A tryptophan, the only one in the chain, sits among the helices that form the binding site on the target, a potential acrAB operon repressor from Bacillota. The binder is a nanobody (VHH).

Target sequence: MGNRKEEILIVALHLFARDGYEAVSVSQIAGELDMTKGALYRHYKSKRDIFDSIVKRMEQQDGEQASDYDMPEDEKESMPEEYEDISLDDFVEYSKSMFEYWTEDDFASSFRKMLTIEQFRSEEMQNLYQQYLVSGPAEYVKELFKNMKMNHPEENAVKFYANMFFYYSLYDGAANKTKAKSQFEQMLDRIVEEMKKYEL

Starting nanobody: EVQLVESGGGLVQPGGSLTLSCAASGSIDSVLLRAWYRQAPGKKRELVAGILGLGITFYMDSVKGRFTISRDNAKNSVYLQMNSLRAEDTAVYYCAARLYGFGFSLLYWGQGTLVTVSS

Co-folded model of the target and the binder:
């Protein structure tokens, strides 16, 4: 993605995350960059093209930010039993990194906020919000716990992920972001210790 | 849990066309990505095409313009339309579904369907 094309994408994402998709105009996006609408249109065909590019960029950025563990590569294979190699402790550290990413990374946090605003606008947007932030992650944790052979994997997955999901909102409203993050991590550690003690 | 069933493989002549189907059941509403992979004998499994929740598609370079991925949400199915087939497209084709793919791959796989392109 070219430098100017990237700048347009980031500015648009920030505006969508603040005001919602419908309230933002191409003129407003162009104005933030001191460029004309015509200059912007040389890079993107429409406001919708910008939005679609944000979603595509988010899917691509996952590999760059979190590592290439699930990316297809010449030497890498995806296997049905792949997640059996992941310990609970490793997953806890991964989850703390994911919380930081979704709350503190400029692109990822803005994307999360945009989806939060847009979820009520259409069934497609509601589904996308669910896939990224609710049912997708909850099902992911459930399947991971099942493959680790945990007792009560469905219940424990809800406990685990509900902690992350709740703290996204607390973090967003917190005056002290460092404290909110610490509270999340402490609660997650307690949940995991209880899982290890009684239901593992 | 997601279960995937492929169909539509077979023998086809170079330049021919074939449509693969993949029906999904289970927790499909939670799936972020639906995709097709293929594996030729002696080679690594490779991503062929994918479709995201908003219908955004992507393809490996060698199949762009020849293959089209699509979906039917009412049937929980994805399709791969393969046109202008070449001998190099011969492989077992697998459909896959990925949940929340941030740094880890929880991929559900179908059993595979063989596509053979030969005279």
């Amino acid at each position: 993605m070219g430098n100017r094309k990237e700048e347009i994408l980031i500015v648009a994402l920030h505006l969508f995350a603040r005001d919602g998709y419908e309230a933002v105009s191409v003129s407003q996006i162009a104005g933030e960059l001191d460029m004309t609408k015509g200059a912007l249109y040389r890079h993107y065909k429409s406001k919708r093209d910008i939005f679609d590019s944000i979603v595509k960029r988010m899917e691509q950025q996952d590999g760059e930010q979190a590592s290439d563990y699930d990316m297809p590569e010449d030497e890498k294979e995806s296997m049905p039993e792949e997640y059996e190699d992941i310990s609970l402790d490793d997953f806890v550290e991964y989850s703390k990194s994911m919380f930081e990413y979704w709350t503190e990374d400029d692109f990822a946090s803005s994307f999360r906020k945009m989806l939060t605003i847009e979820q009520f606008r259409s069934e497609e947007m509601q589904n996308l919000y669910q896939q990224y932030l609710v049912s997708g992650p909850a099902e992911y944790v459930k399947e991971l716990f099942k493959n680790m052979k945990m007792n009560h994997p469905e219940e424990n997955a809800v406990k685990f992920y509900a902690n992350m999901f709740f703290y996204y909102s607390l973090y967003d409203g917190a005056a002290n972001k460092t404290k909110a993050k610490s509270q999340f991590e402490q609660m997650l550690d307690r949940i995991v210790e209880e899982m290890k003690k009684y239901e593992l | 849990e997601v279960q995937l069933v492929e169909s539509g493989g077979g023998l086809v002549q170079p330049g021919g066309s074939l449509t693969l189907s993949c029906a999904a059941s289970g927790s499909i509403d939670s799936v972020l990505l639906r995709a097709w992979y293929r594996q030729a004998p002696g080679k690594k499994r490779e991503l062929v095409a994918g479709i995201l929740g908003l219908g955004i598609t992507f393809y490996m370079d060698s199949v762009k313009g020849r293959f089209t991925i699509s979906r039917d949400n009412a049937k929980n199915s994805v399709y791969l339309q393969m046109n202008s087939l070449r001998a190099e497209d011969t492989a077992v084709y697998y459909c896959a579904a990925r949940l929340y793919g941030f740094g880890f791959s929880l991929l559900y796989w179908g059993q595979g369907t063989l596509v053979t392109v030969s005279s």

Residues are numbered sequentially along each chain, without an antibody scheme. Every substitution is made in the current lead, which at first is the starting nanobody. All structures and outcomes are computed: a score for the predicted interface, rather than an assay, decides each comparison.

## Variant 1: L52→K

What does L52→K in CDR2 do? Predicted binding is much weaker. The leucine rests against target E59, so a lysine might be expected to form a salt bridge, yet the variant has no reliable pose. A nearby opposite charge is apparently not enough.

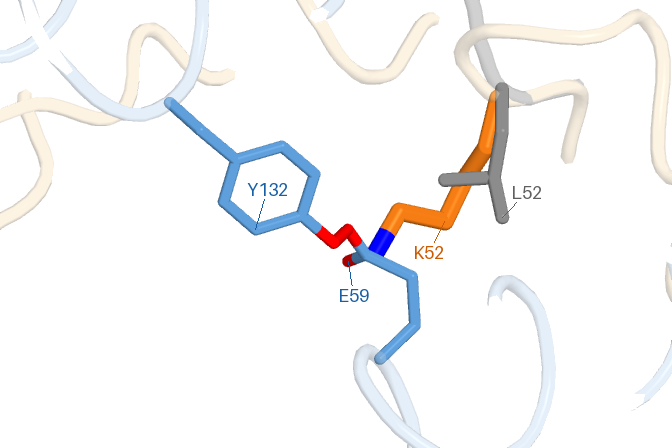
L52→K overlaid on the earlier pose, with the old side chain gray, the new one orange, and target E59 and Y132 blue. These views use one predicted model apiece and draw its polar contacts as dashes; only those that persist from model to model count as bonds in the text.

## Variant 2: L32→N

How does L32→N in CDR1 fare? It is predicted to bind far worse. L32 lies against target Y132, and with asparagine the nanobody cannot be placed with confidence. A polar amide probably suits that ring less well than leucine does.

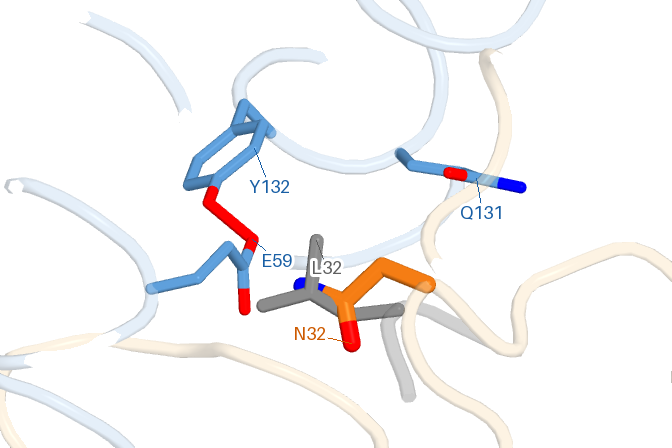
L32→N beside target E59, Q131 and Y132.

## Variant 3: G101→T/Y108→G

What follows from G101→T/Y108→G in CDR3? The modelled interaction gets much weaker. G101 has no lasting target contact, while Y108 hydrogen-bonds to target E143. No clear pose emerges, and either losing the tyrosine or restricting the flexible glycine position could be responsible.

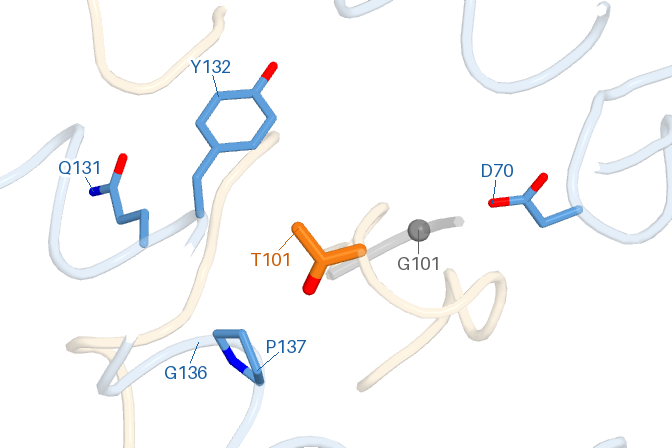
G101→T overlaid on the earlier pose, with target Y132, G136 and P137.

## Variant 4: G53→R/Y100→V

What happens when G53→R/Y100→V changes CDR2 and CDR3 together? The variant is far inferior by the score. In the current lead, G53 grazes target Q131 and Y100 leans on target W102. Arginine may crowd the interface and valine may fall short, but the variant's placement is too uncertain to tell.

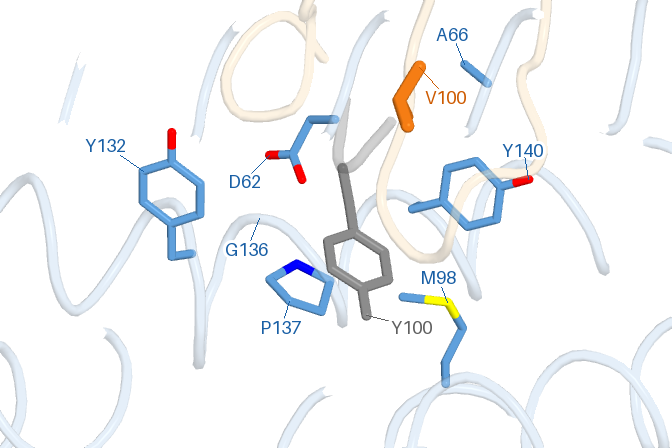
Y100→V with target D62, M98 and Y132.

## Variant 5: L32→Y

How does an aromatic ring, L32→Y, affect CDR1? Predicted binding is far weaker. Leucine's contact with target Y132 gives way to an unsettled pose. Since asparagine also does poorly, this position seems to need both leucine's size and its nonpolar character.

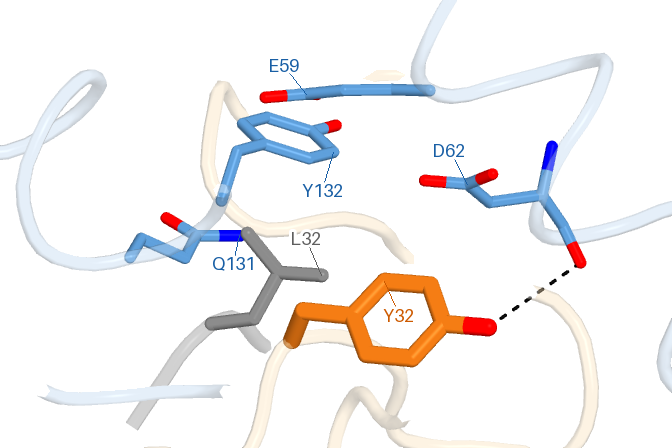
L32→Y near target E59, D62, Q131 and Y132.

## Variant 6: L52→F/F104→N

What comes of L52→F/F104→N, adding a ring to CDR2 and removing one from CDR3? The pair is predicted to bind much worse. L52 touches target E59, and F104 nestles against target Y94 and Y140. The variant has no dependable pose; lost aromatic packing is a plausible cause, as is extra bulk at binder position 52.

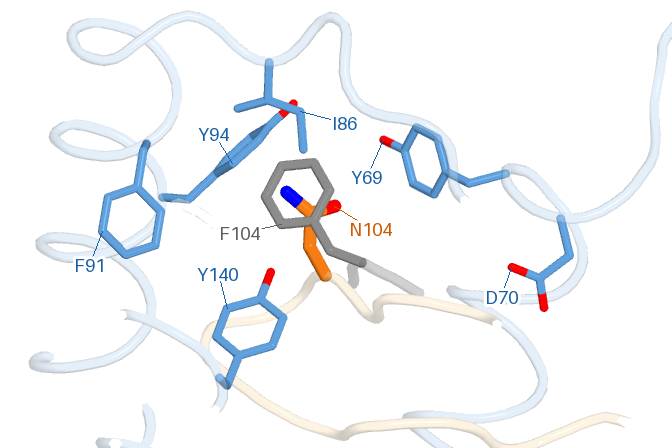
F104→N with target F91, Y94 and Y140.

## Variant 7: R98→Y/Y100→W

How does CDR3 respond to R98→Y/Y100→W? The modelled interaction becomes far weaker. R98 has no consistent target partner, while Y100 meets target W102. With no trustworthy pose for the variant, the contacts cannot say whether the lost charge or the larger ring matters.

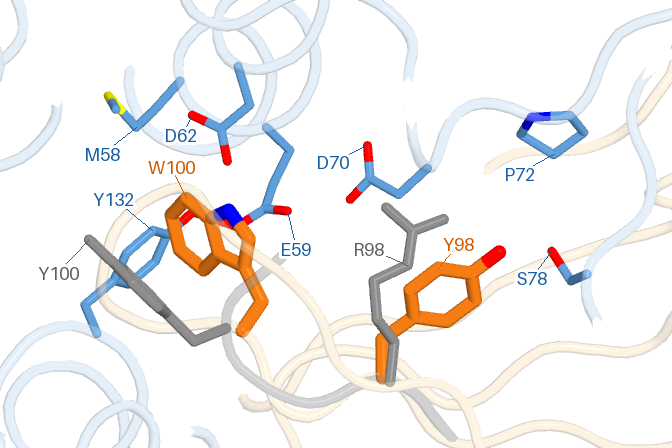
R98→Y/Y100→W overlaid on the earlier pose, with target M58, E59, D62 and Y132.

## Variant 8: I56→W

What is the effect of I56→W in CDR2? It is far inferior by the score. I56 fits against target D52, V55 and K56, along one face of a helix. Tryptophan leaves the pose unresolved, perhaps because its broad ring cannot match that surface.

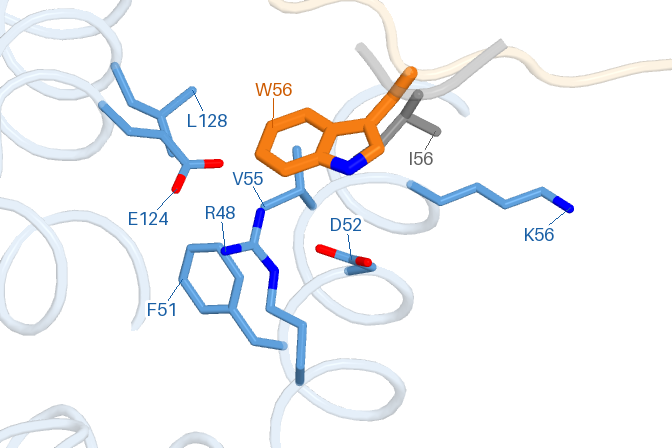
I56→W beside target D52, V55 and K56.

## Variant 9: S105→Y

And S105→Y in CDR3? Predicted binding is about the same. Serine only brushes target E82, whereas the tyrosine reaches target A66 and makes a backbone hydrogen bond to target Y83. These added contacts bring no clear gain, so the current lead stays.

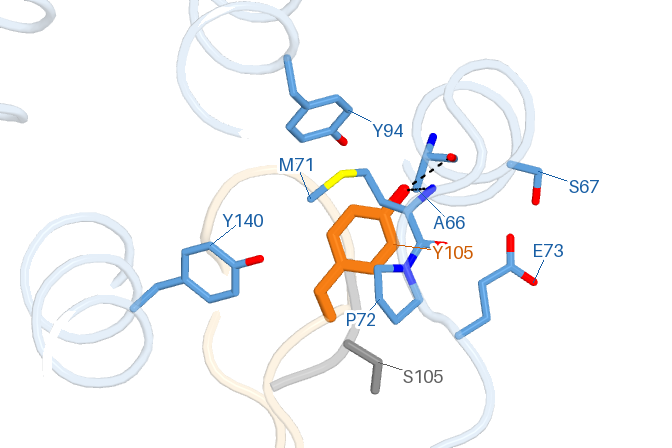
S105→Y with target A66, S67 and M71.

## Variant 10: I56→V/S105→I

What does I56→V/S105→I do across CDR2 and CDR3? The variant is predicted to bind far worse. It shortens the side chain lying on target D52, V55 and K56, and puts a branched one where serine skims target E82. No convincing pose results, and neither substitution can be singled out.

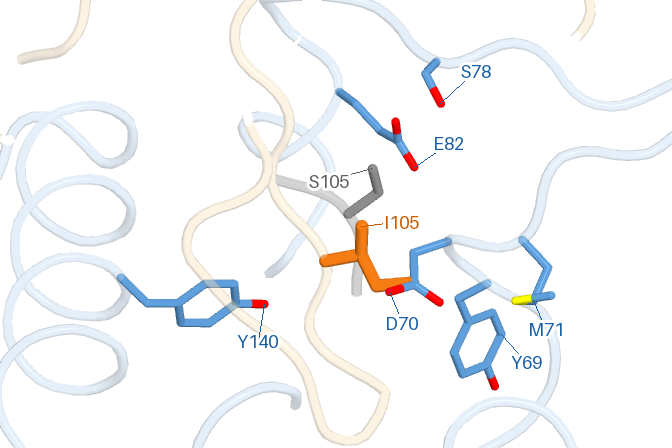
S105→I overlaid on the earlier pose, with target M71, S78 and E82.

## Variant 11: Y100→R

What happens with Y100→R in CDR3? Predicted binding is much stronger, and this becomes the current lead. Where tyrosine leans on target W102, arginine forms salt bridges with target E59 and D62 and lies against target D62 and Y132.

A long, positive side chain appears well matched to this acidic patch. The gain comes even though binder F102 loses its backbone hydrogen bond to target Y94 and binder F104 leaves target Y140.

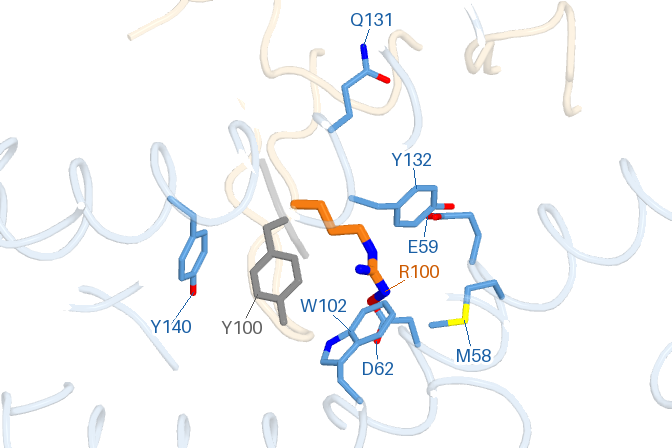
Y100→R with target E59, D62, W102 and Y132.

## Variant 12: G53→S/L107→Y

How does G53→S/L107→Y, in CDR2 and CDR3, compare? It is superior by the score, and both substitutions are carried forward. Serine hydrogen-bonds to target Q131, where glycine has no stable contact. Tyrosine trades leucine's faint touch on target S78 for packing against target K76. Either could supply the gain.

Elsewhere, binder F104 regains target Y140, while binder S27, L54 and F102 lose contacts with target E139, R48 and P137, respectively.

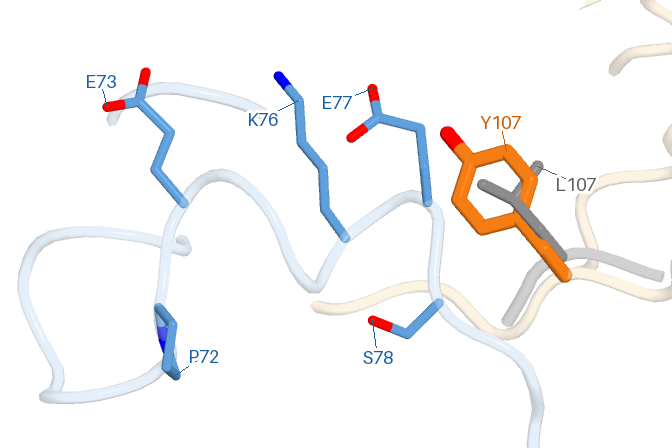
L107→Y near target K76, E77 and S78.

## Variant 13: L32→S

What does a small side chain, L32→S, do in CDR1? The modelled interaction gets weaker. Serine keeps the contact with target Q131 but loses target Y132, and binder Y107 comes away from target K76. As with asparagine and tyrosine, the result suggests that leucine's fit against the ring matters.

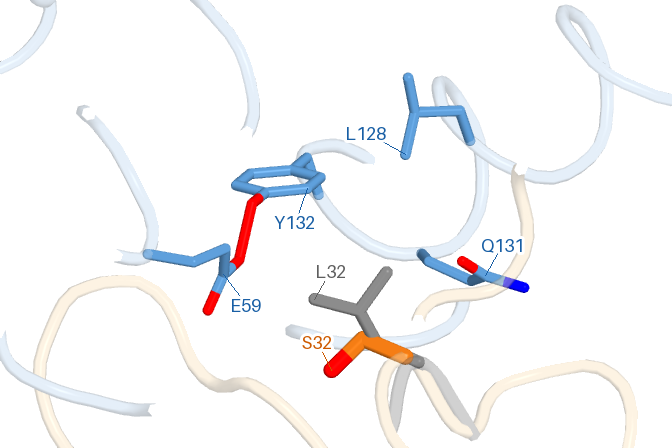
L32→S beside target L128, Q131 and Y132.

## Variant 14: F102→H/S105→Y

What follows from F102→H/S105→Y in CDR3? The pair is predicted to bind much worse. F102 occupies a largely hydrophobic pocket of target F91, Y94, S95, M98, Y161 and M164. Histidine stays there but loses target Y94 and a backbone hydrogen bond to target W102. Y105 replaces serine's glancing contacts with a backbone hydrogen bond to target Y83, while binder L99 and Y107 lose packing.

Because S105→Y alone is neutral, the more polar histidine is the likelier cause, though that comparison comes from an earlier lead.

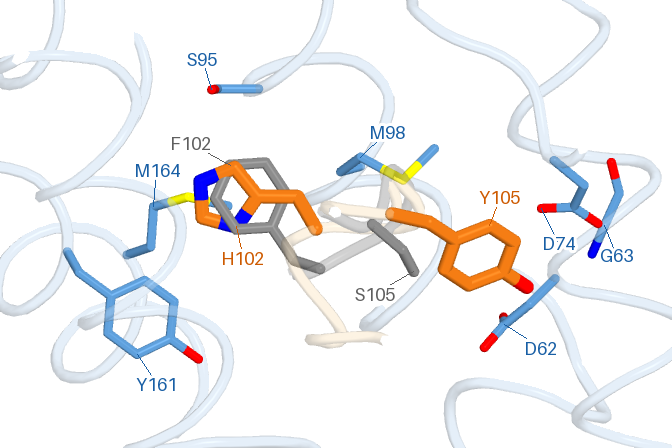
F102→H/S105→Y with target S95, M98, Y161 and M164.

## Variant 15: I56→N

How does polar I56→N fare in CDR2? Predicted binding is far weaker. Isoleucine's packing against target D52, V55 and K56 dwindles to a light touch on the aspartate. Binder F58, L99 and F102 also lose contacts, and new hydrogen bonds elsewhere do not compensate. Taken with the tryptophan and valine variants, this suggests a need for isoleucine's particular nonpolar shape.

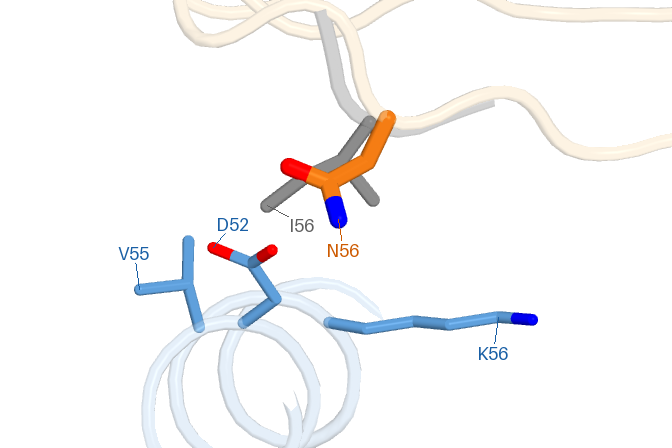
I56→N beside target D52, V55 and K56.

## Variant 16: F104→I

What changes with F104→I in CDR3? The variant is inferior by the score. Phenylalanine lies among target A66, M71, Y94 and Y140, with a backbone hydrogen bond to target Y94. Isoleucine makes only a backbone hydrogen bond to target Y140, and the contacts of binder L99 and F102 shift. The position seems to need a ring as well as hydrophobicity.

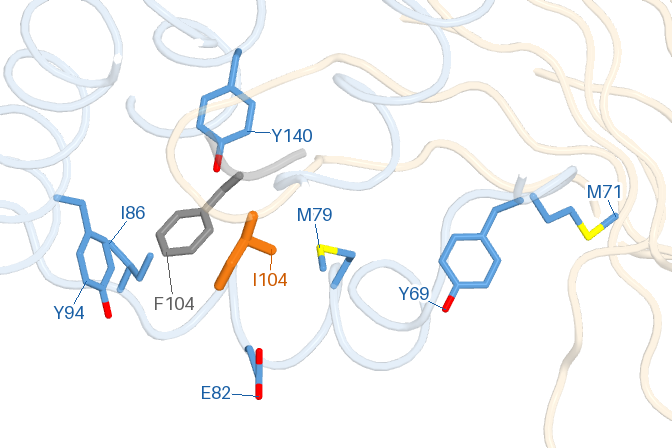
F104→I with target M71, Y94 and Y140.

## Variant 17: S53→L/R100→I

What if S53→L/R100→I makes CDR2 and CDR3 more hydrophobic? The modelled interaction gets far weaker. The new side chains cannot supply serine's hydrogen bond to target Q131 or arginine's salt bridges to target E59 and D62, and no reliable pose remains. Both losses may contribute.

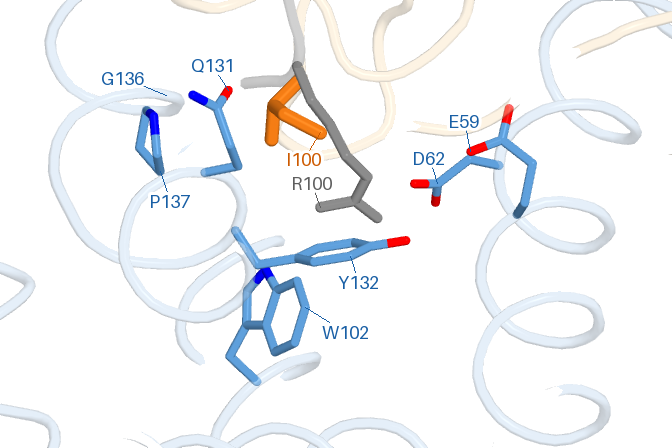
R100→I with target E59, D62 and Y132.

## Variant 18: V31→I/L54→I

What do the conservative substitutions V31→I/L54→I do in CDR1 and CDR2? The variant is predicted to bind better and becomes the current lead. I31 retains valine's backbone hydrogen bond to target Q131. I54 keeps target E124 and L128 but exchanges target F51 and M125 for V55. Binder G103 loses a backbone hydrogen bond to target Y94. These contacts do not clearly explain the gain or assign it to either substitution.

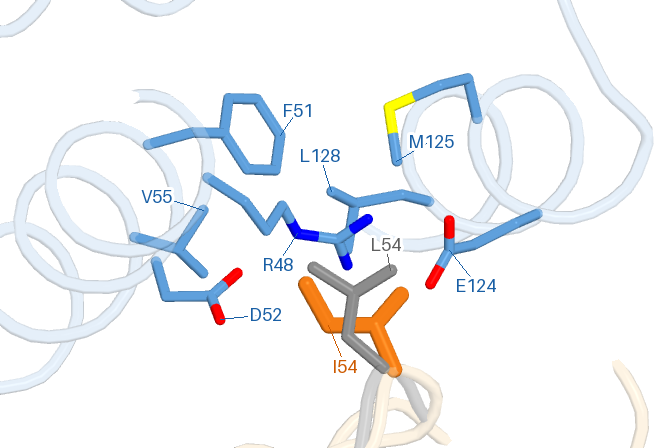
L54→I with target F51, V55, E124, M125 and L128.

## What this target wants

The best design overall is variant 18, which carries V31→I/G53→S/L54→I/Y100→R/L107→Y. Its interface is modelled with confidence, and it is predicted to bind far better than the starting nanobody.

Final sequence: EVQLVESGGGLVQPGGSLTLSCAASGSIDSILLRAWYRQAPGKKRELVAGILSIGITFYMDSVKGRFTISRDNAKNSVYLQMNSLRAEDTAVYYCAARLRGFGFSLYYWGQGTLVTVSS

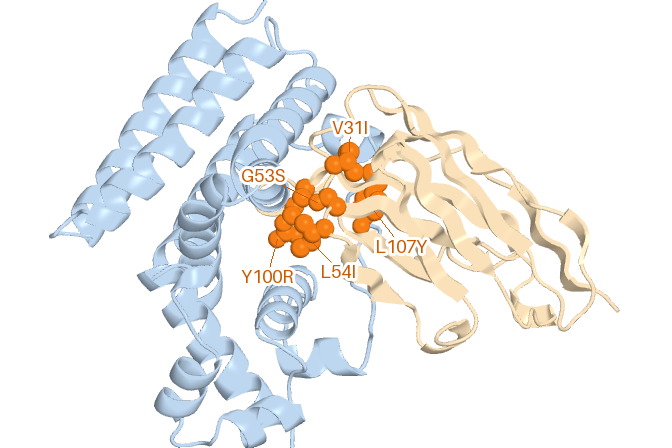
The final complex, with the target pale blue, the binder pale orange, and side chains that differ from the start as orange spheres.

In CDR3, the predictions favor arginine at binder position 100, facing the acidic patch around target E59; the final model keeps that salt bridge, though not the one to target D62. They also favor phenylalanine at binder position 104, against target Y94 and Y140, and probably at 102, in the hydrophobic pocket.

In the other loops, they favor medium-sized aliphatic side chains: binder L32 on target Y132, binder L52 on target E59, and binder I56 on target D52, V55 and K56. A small hydrogen-bonding residue at binder position 53 appears to suit target Q131, although binder S53 with Y107, and I31 with I54, are supported only as pairs.

The predictions argue against polar or bulky aromatic replacements at binder positions 32 and 56, lysine at 52, and removing the ring at 104. Extra contacts alone, like those of tyrosine at binder position 105, need not strengthen predicted binding.